User: Which surface does this minibinder cover on its target, a HipA N-terminal domain-containing protein from Bacteroides?

Target: MRELKIFCNHIYAGLLTEHSKQEYTFCYDDGYFINPSLPAISLTLSKSHQSYTSQYLFPFFTNLLPEGANKKIFCRLCKINEEDYFSILSALEIKDMLRS

Starting binder: NSESLYGEFEIPLVDDWHLFLKGLAKVKIDEKEKKVFIQLKSKKEAEKVLKFLKLVKKVIEEFLEEGYKEFEKEKKLVEEFIKKVEKVIKNN

Predicted structure:
């Protein structure tokens, strides 16, 4: 089980958890969830629900990752399997800037 | 004001290079011009970026030794980035 704290505009938004390679959850922080002034992290992970479950890493997170040659370079540098998207996300230290 | 800038260098907005540097320095993107500005707050920050880029170059050289000749372009680009950071350090 691996966990990543997710920040949106430098405010703690929730916890992304890998329970297994086939089970992922995202759960909004209680304070973030109830605060109507704070935006959802994405349209597909809206604040209509506090928790989400998926068999795959949520596309919102996978779309933040590098592709092509730089993916290969980064994975070799960090000794990460190119198919281990959670490890790539964790290693890039971009979780504090997940919202544009 | 209280903000200071030790130095700055430009890289092209290609192949997500900005994502690798985002954890090491302030990254400012100009999507219209397809340019990325890497803003360094201190000599220490510049040296961290330089050390990282040299590690990236070493990894690219390993790919080249393994026969991945297509990485020659990435090697030239990283060498250019290294020279830019070295110039920032030299000029301060």
């Amino acid at each position: 089980m691996r966990e990543l704290k997710i920040f949106c505009n430098h405010i703690y938004a929730g916890l992304l958890t890998e329970h297994s390679k086939q089970e992922y959850t995202f759960c909004y922080d209680d304070g973030y969830f109830i605060n109507p002034s704070l935006p959802a992290i994405s349209l597909t992970l809206s604040k209509s629900h506090q928790s989400y479950t998926s068999q795959y890493l949520f596309p919102f997170f996978t779309n933040l990752l590098p592709e092509g040659a730089n993916k290969k370079i980064f994975c070799r540098l960090c000794k990460i399997n190119e198919e281990d998207y959670f490890s790539i996300l964790s290693a890039l230290e971009i979780k504090d800037m997940l919202r544009s | 004001n209280s903000e200071s800038l030790y130095g700055e260098f430009e890289i092209p907005l290609v192949d997500d290079w900005h994502l690798f540097l985002k954890g090491l320095a302030k990254v400012k993107i100009d999507e219209k011009e397809k340019k990325v500005f890497i803003q360094l707050k201190s000599k220490k920050e510049a040296e961290k970026v330089l050390k990282f880029l040299k590690l990236v170059k070493k990894v690219i050289e390993e790919f080249l030794e393994e026969g991945y000749k297509e990485f020659e372009k990435e090697k030239k680009l990283v060498e250019e980035f290294i020279k830019k950071v070295e110039k920032v350090i030299k000029n301060n």

Model: It covers a helical stretch of the target from Ala69 to Leu77, along with the neighbouring loop at Pro66. All structures and outcomes here are computed predictions, untested by experiment.

User: Is the D16L variant better, worse or a tie?

Model: A predicted tie, so the start remains the running best. The binder's loop residue Asp16 only grazes the target, whereas leucine rests against target Pro66. Elsewhere, binder Tyr68 reaches target Lys72, while binder Phe63 and Glu74 lose target Ile73, so gains and losses may cancel.

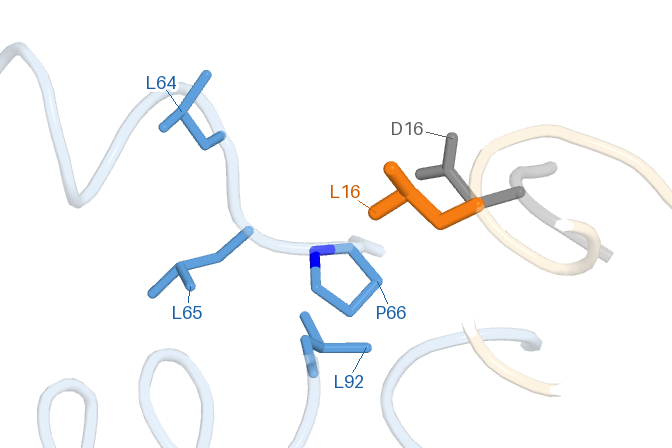
D16L near target Leu65 and Pro66, with the old binder overlaid on the new pose, the old side chain gray, the new one orange and target residues blue. Each close-up shows one of several predicted models, with close polar atoms joined by dashes; some don't hold up in repeat predictions, and the text doesn't count them.

User: Does F63E with F71Y impair binding?

Model: Yes, predicted binding is severely impaired, and neither is kept. The binder's Phe63 in helix 2 and Phe71 in helix 3 together cover target Ala69, Lys72, Ile73 and Arg76. The variant has no reliable placement. Adding a charge and a hydroxyl to this greasy contact is plausibly costly.

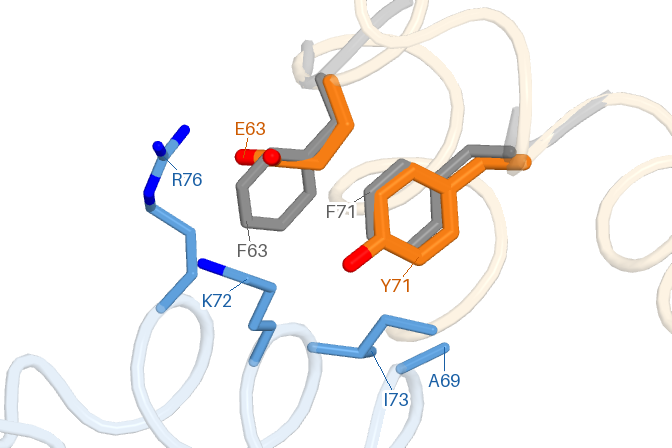
F63E and F71Y overlaid on the earlier pose, beside target Ala69, Lys72, Ile73 and Arg76.

User: How does F63Q with F71Y look for binding?

Model: Very poor; modelled binding deteriorates sharply, and the start stays. Again the binder finds no convincing position. Glutamine is neutral, so charge alone cannot explain both failures. Losing the binder's Phe63 ring could, as could the shared tyrosine.

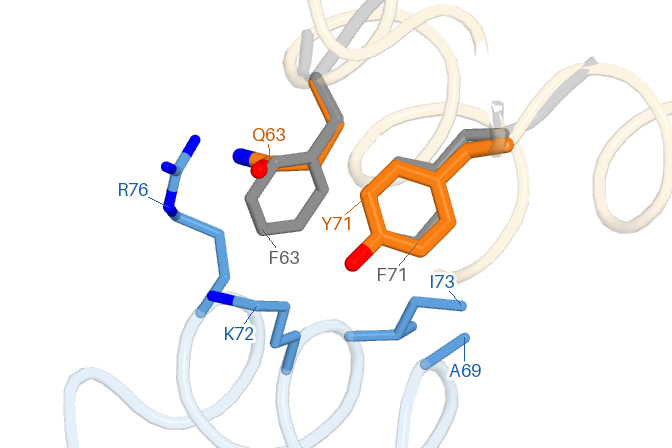
F63Q and F71Y overlaid on the earlier pose, beside target Ala69, Lys72, Ile73 and Arg76.

User: How would you tag F20L: better, worse or tie?

Model: Better in the prediction, making it the running best. In binder helix 1, Phe20 lies against target Asn70 and Phe74, while leucine meets Pro66 and Asn70. The smaller side chain may let its neighbours settle: binder Asp16 gains a hydrogen bond to the backbone of target Glu67, and binder Leu19 and Val56 reach target Leu65 and Ile73, respectively.

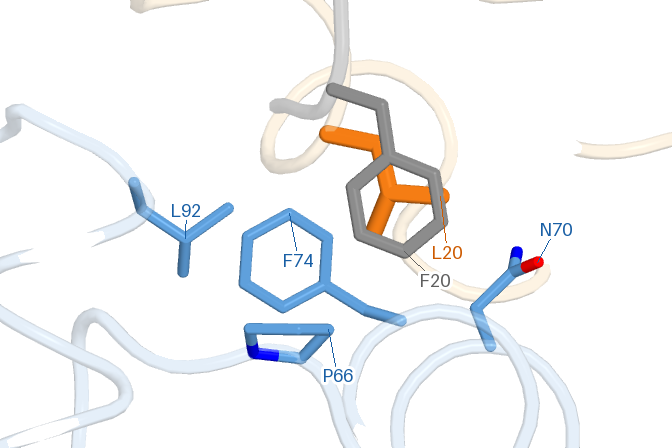
F20L among target Pro66, Asn70, Phe74 and Leu92.

User: Do D16N, V56L and F63Q together weaken binding?

Model: Yes, expected binding falls steeply, so all are dropped. No dependable pose replaces the contacts of binder Asp16, Val56 and Phe63. Removing the Phe63 ring is again a suspect, but this step cannot separate the substitutions.

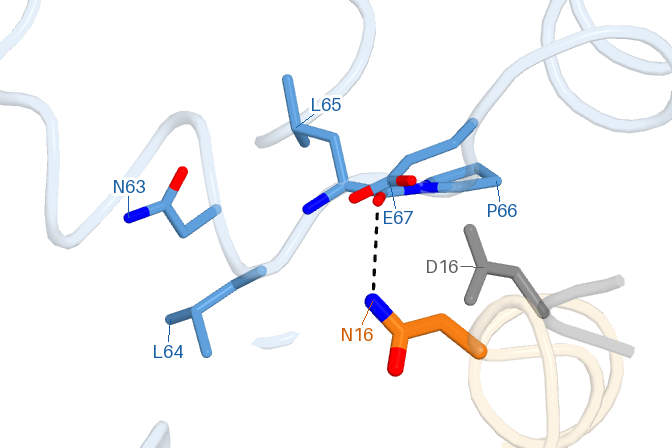
D16N beside the target's Asn63 to Glu67.

User: What is the outlook for D16H with V59M?

Model: Very poor, with much weaker predicted binding; the running best stands. Binder Asp16 holds the target loop, and Val59 in helix 2 nestles among target Ile73, Arg76 and Leu77. Larger side chains may fit badly at either site, though the variant's placement is too uncertain to tell.

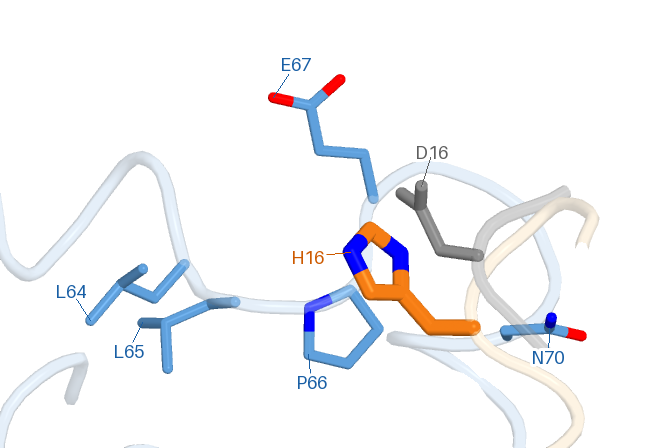
D16H near target Pro66, Glu67 and Asn70.

User: Better, worse or tie for G23P with V56A?

Model: Better, as modelled, and both carry forward. In binder helix 1, Gly23 hardly reaches target Leu92 and Glu93, whereas proline's ring sits against both. Alanine at binder position 56 gives up most of valine's contact with target Ile73. Binder Trp17 shifts from target Asn70 to Ile73, and binder Leu20 gains target Phe74. Binder Asp16 trades its loop contacts for a backbone hydrogen bond to target Asn70. Added surface and extra room may both help.

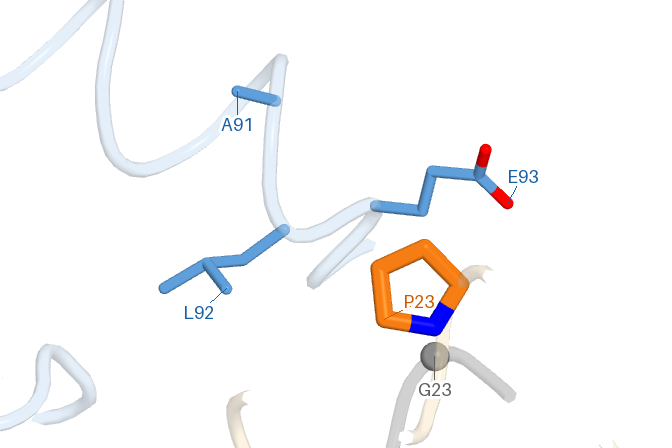
G23P beside target Ala91, Leu92 and Glu93.

User: Does E66M with F71S hurt binding?

Model: Yes, badly, according to the prediction, and neither is retained. Binder Glu66 in helix 2 forms a salt bridge with target Arg76, which methionine cannot make. Serine is too small to replace binder Phe71 across target Ala69, Lys72 and Ile73. Either loss could explain why no trustworthy pose emerges.

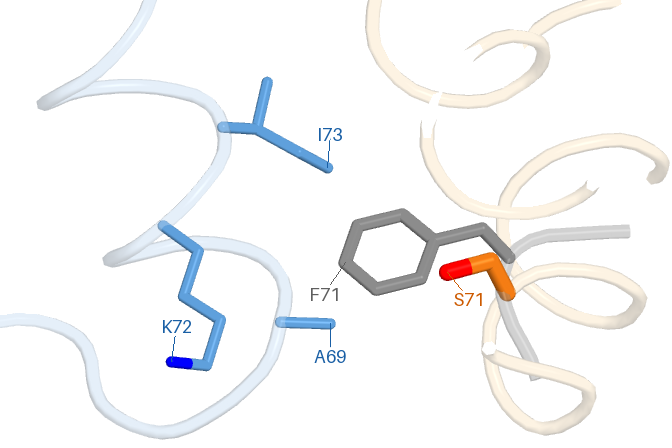
F71S facing target Ala69, Lys72 and Ile73.

User: How do L19I and L20F look together?

Model: Poor; computed binding deteriorates, so both leucines stay. Binder position 19 touches target Pro66 either way. Binder Phe20 adds target Lys71 and Leu92 to leucine's contacts, but binder Asp16 loses its backbone hydrogen bond to target Asn70. Together with F20L, this suggests that the ring touches more yet fits less well, although isoleucine may contribute.

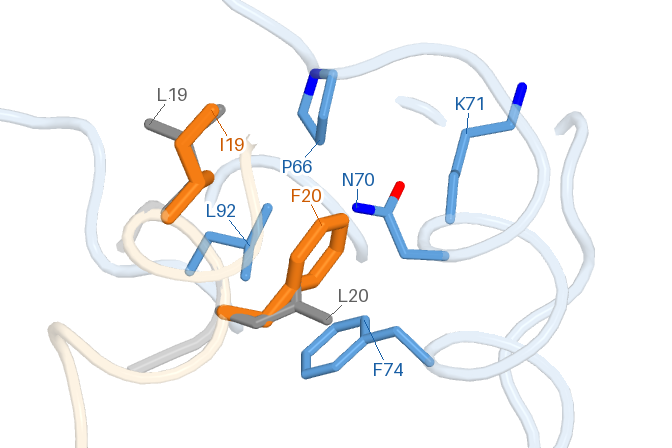
L19I and L20F near target Pro66, Asn70, Lys71, Phe74 and Leu92.

User: Which tag fits K22R: better, worse or tie?

Model: Tie, by prediction, so lysine stays. Lys22 in binder helix 1 has no consistent partner here, while arginine reaches target Ile94. That contact may be too peripheral to matter.

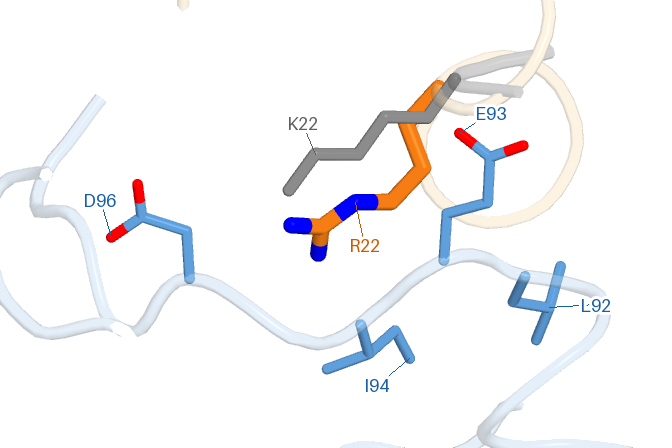
K22R near target Leu92, Glu93, Ile94 and Asp96.

User: Do D15Y, L20K and F63E impair binding?

Model: Yes, modelled binding suffers greatly, and none carries forward. The backbone of binder Asp15 bonds to target Asn70, while binder Leu20 and Phe63 supply hydrophobic packing. The variant cannot be placed with confidence, perhaps because both packing residues become charged, and charges are costly to shield from water.

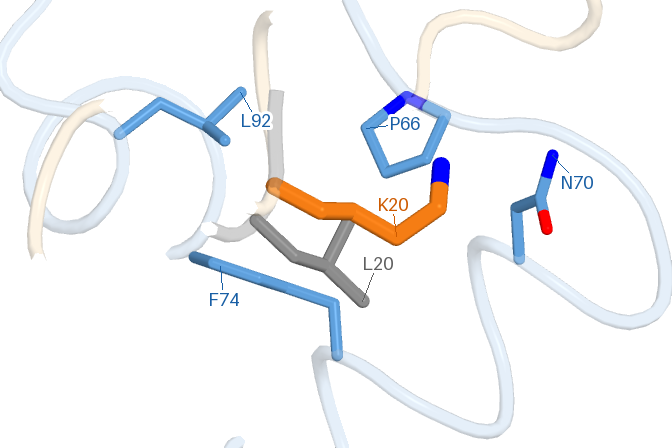
L20K among target Pro66, Asn70, Phe74 and Leu92.

User: How does binding look with D15G, V27Q and I60V?

Model: Promising: predicted binding improves, and this becomes the running best. Binder position 15 loses its backbone hydrogen bond to target Asn70, but neighbouring Asp16 now lies against target Pro66 and Asn70 and bonds to the Glu67 backbone. Glycine's flexibility may allow that. In binder helix 2, Val60 touches target Ile73 just as isoleucine does, while the binder's strand position 27 has no lasting contact either way. No substitution can be credited alone.

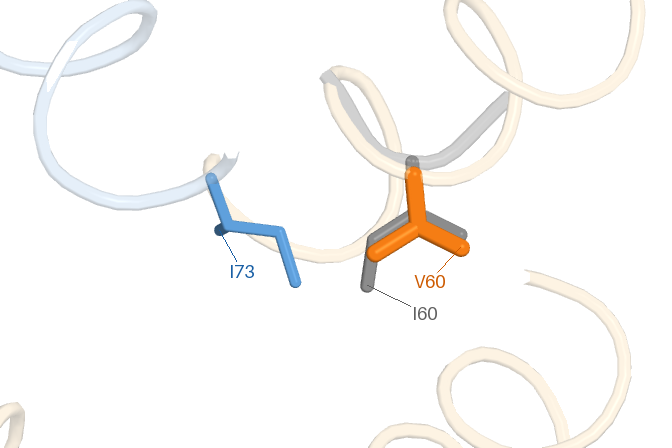
I60V beside target Ile73.

User: Is D16T with L20K better, worse or a tie?

Model: Far worse in the prediction, so both are discarded. No credible pose remains. Threonine may disturb binder Asp16's hydrogen bonds to target Glu67 and Asn70, while lysine brings a charge to where binder Leu20 meets target Pro66 and Phe74.

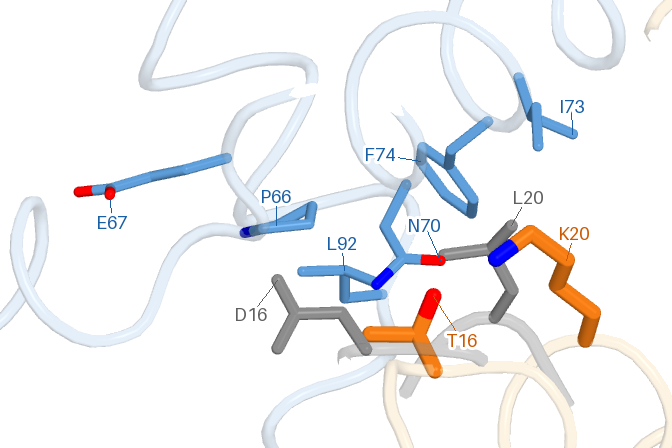
D16T and L20K near target Pro66, Glu67, Asn70 and Phe74.

User: Does combining E66K, F71Y and E74R weaken binding?

Model: Yes, computed binding drops sharply, leaving the running best unchanged. Binder Glu66 pairs with target Arg76, and binder Phe71 and Glu74 share target Ala69 and Ile73. The variant's position is unresolved. New positive charges may repel target Lys72 and Arg76, and the tyrosine may add a cost.

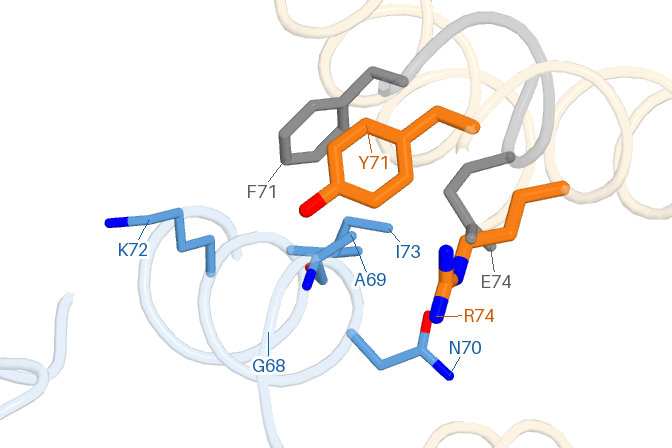
F71Y and E74R near target Ala69, Lys72 and Ile73.

User: What is the outlook for D16L with A56W?

Model: Poor; expected binding declines, and neither is adopted. Binder Leu16 keeps target Pro66 but loses aspartate's hydrogen bonds. Binder Trp56 spans target Asn70, Ile73, Phe74 and Leu77, far more than alanine, yet binder Trp17 loses target Ile73, and binder Leu19 and Leu20 lose target Pro66. The bulky ring may prop helix 1 away. D16L alone ties in the starting design, but there Asp16 has no such bonds to lose.

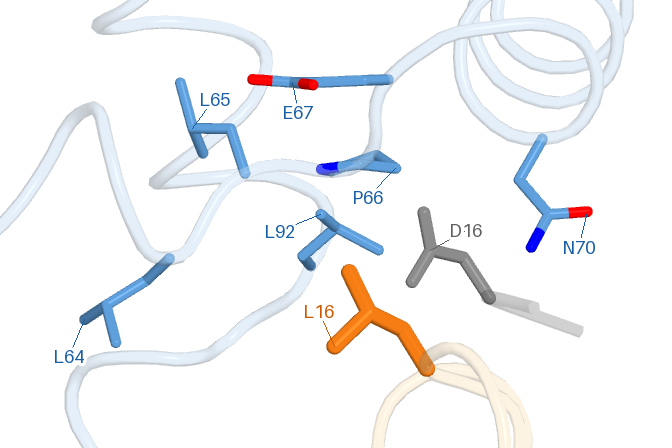
D16L beside target Pro66, Glu67 and Asn70.

User: Better, worse or tie for I11L, D30K and A56V?

Model: Far worse, as modelled, so none is kept. The binder's strand positions 11 and 30 make no stable target contact before or after. Binder Val56 gains target Ile73 as binder Trp17 and Glu74 lose it. These contacts do not explain so large a drop, especially as earlier designs accommodate Val56.

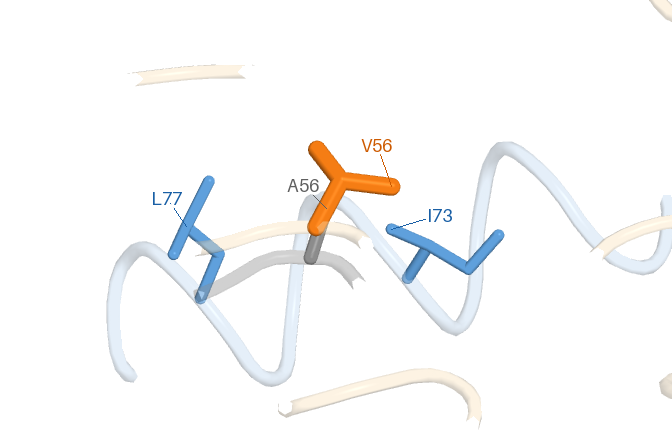
A56V beside target Ile73 and Leu77.

User: Which design ranks highest overall?

Model: The one carrying D15G, F20L, G23P, V27Q, V56A and I60V. It has a confidently modelled interface and is predicted to bind far better than the start.

Its sequence: NSESLYGEFEIPLVGDWHLLLKPLAKQKIDEKEKKVFIQLKSKKEAEKVLKFLKLAKKVVEEFLEEGYKEFEKEKKLVEEFIKKVEKVIKNN

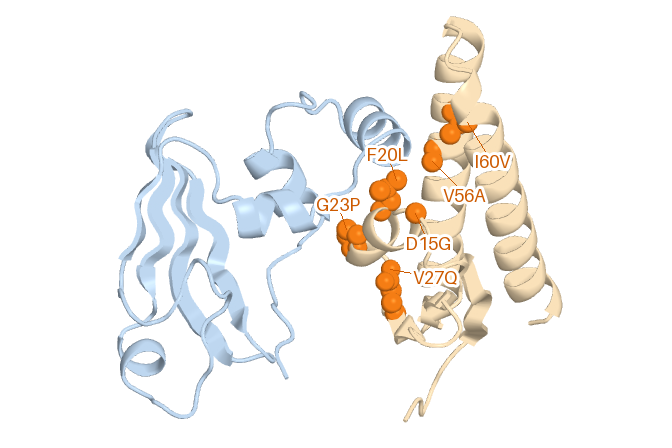
The final complex, with the target pale blue, the binder pale orange and side chains that differ from the start as orange spheres.

User: What does this target want from a binder?

Model: The predictions favor hydrophobic cover along the target helix around Ile73 and Leu77, supplied by binder Trp17, Phe52, Leu55, Val59, Val60, Phe63 and Phe71. Beside that patch, the binder's acidic Glu62 and Glu66 pair with target Arg76.

Near target Pro66 and Asn70, they favor leucine over phenylalanine at binder position 20, the only gain traced to a single substitution. With less certainty, they favor a hydrogen-bonding Asp16 next to Gly15 in the binder's loop, a small residue at binder position 56, and binder Pro23 against target Leu92 and Glu93.

They disfavor binder variants with polar replacements for Phe63 or Phe71, lysine at 20, positive charges at 66 and 74, or tryptophan at 56, although each warning rests on combined substitutions. Extra contact alone does not ensure better predicted binding, particularly when existing packing or hydrogen bonds are lost in exchange.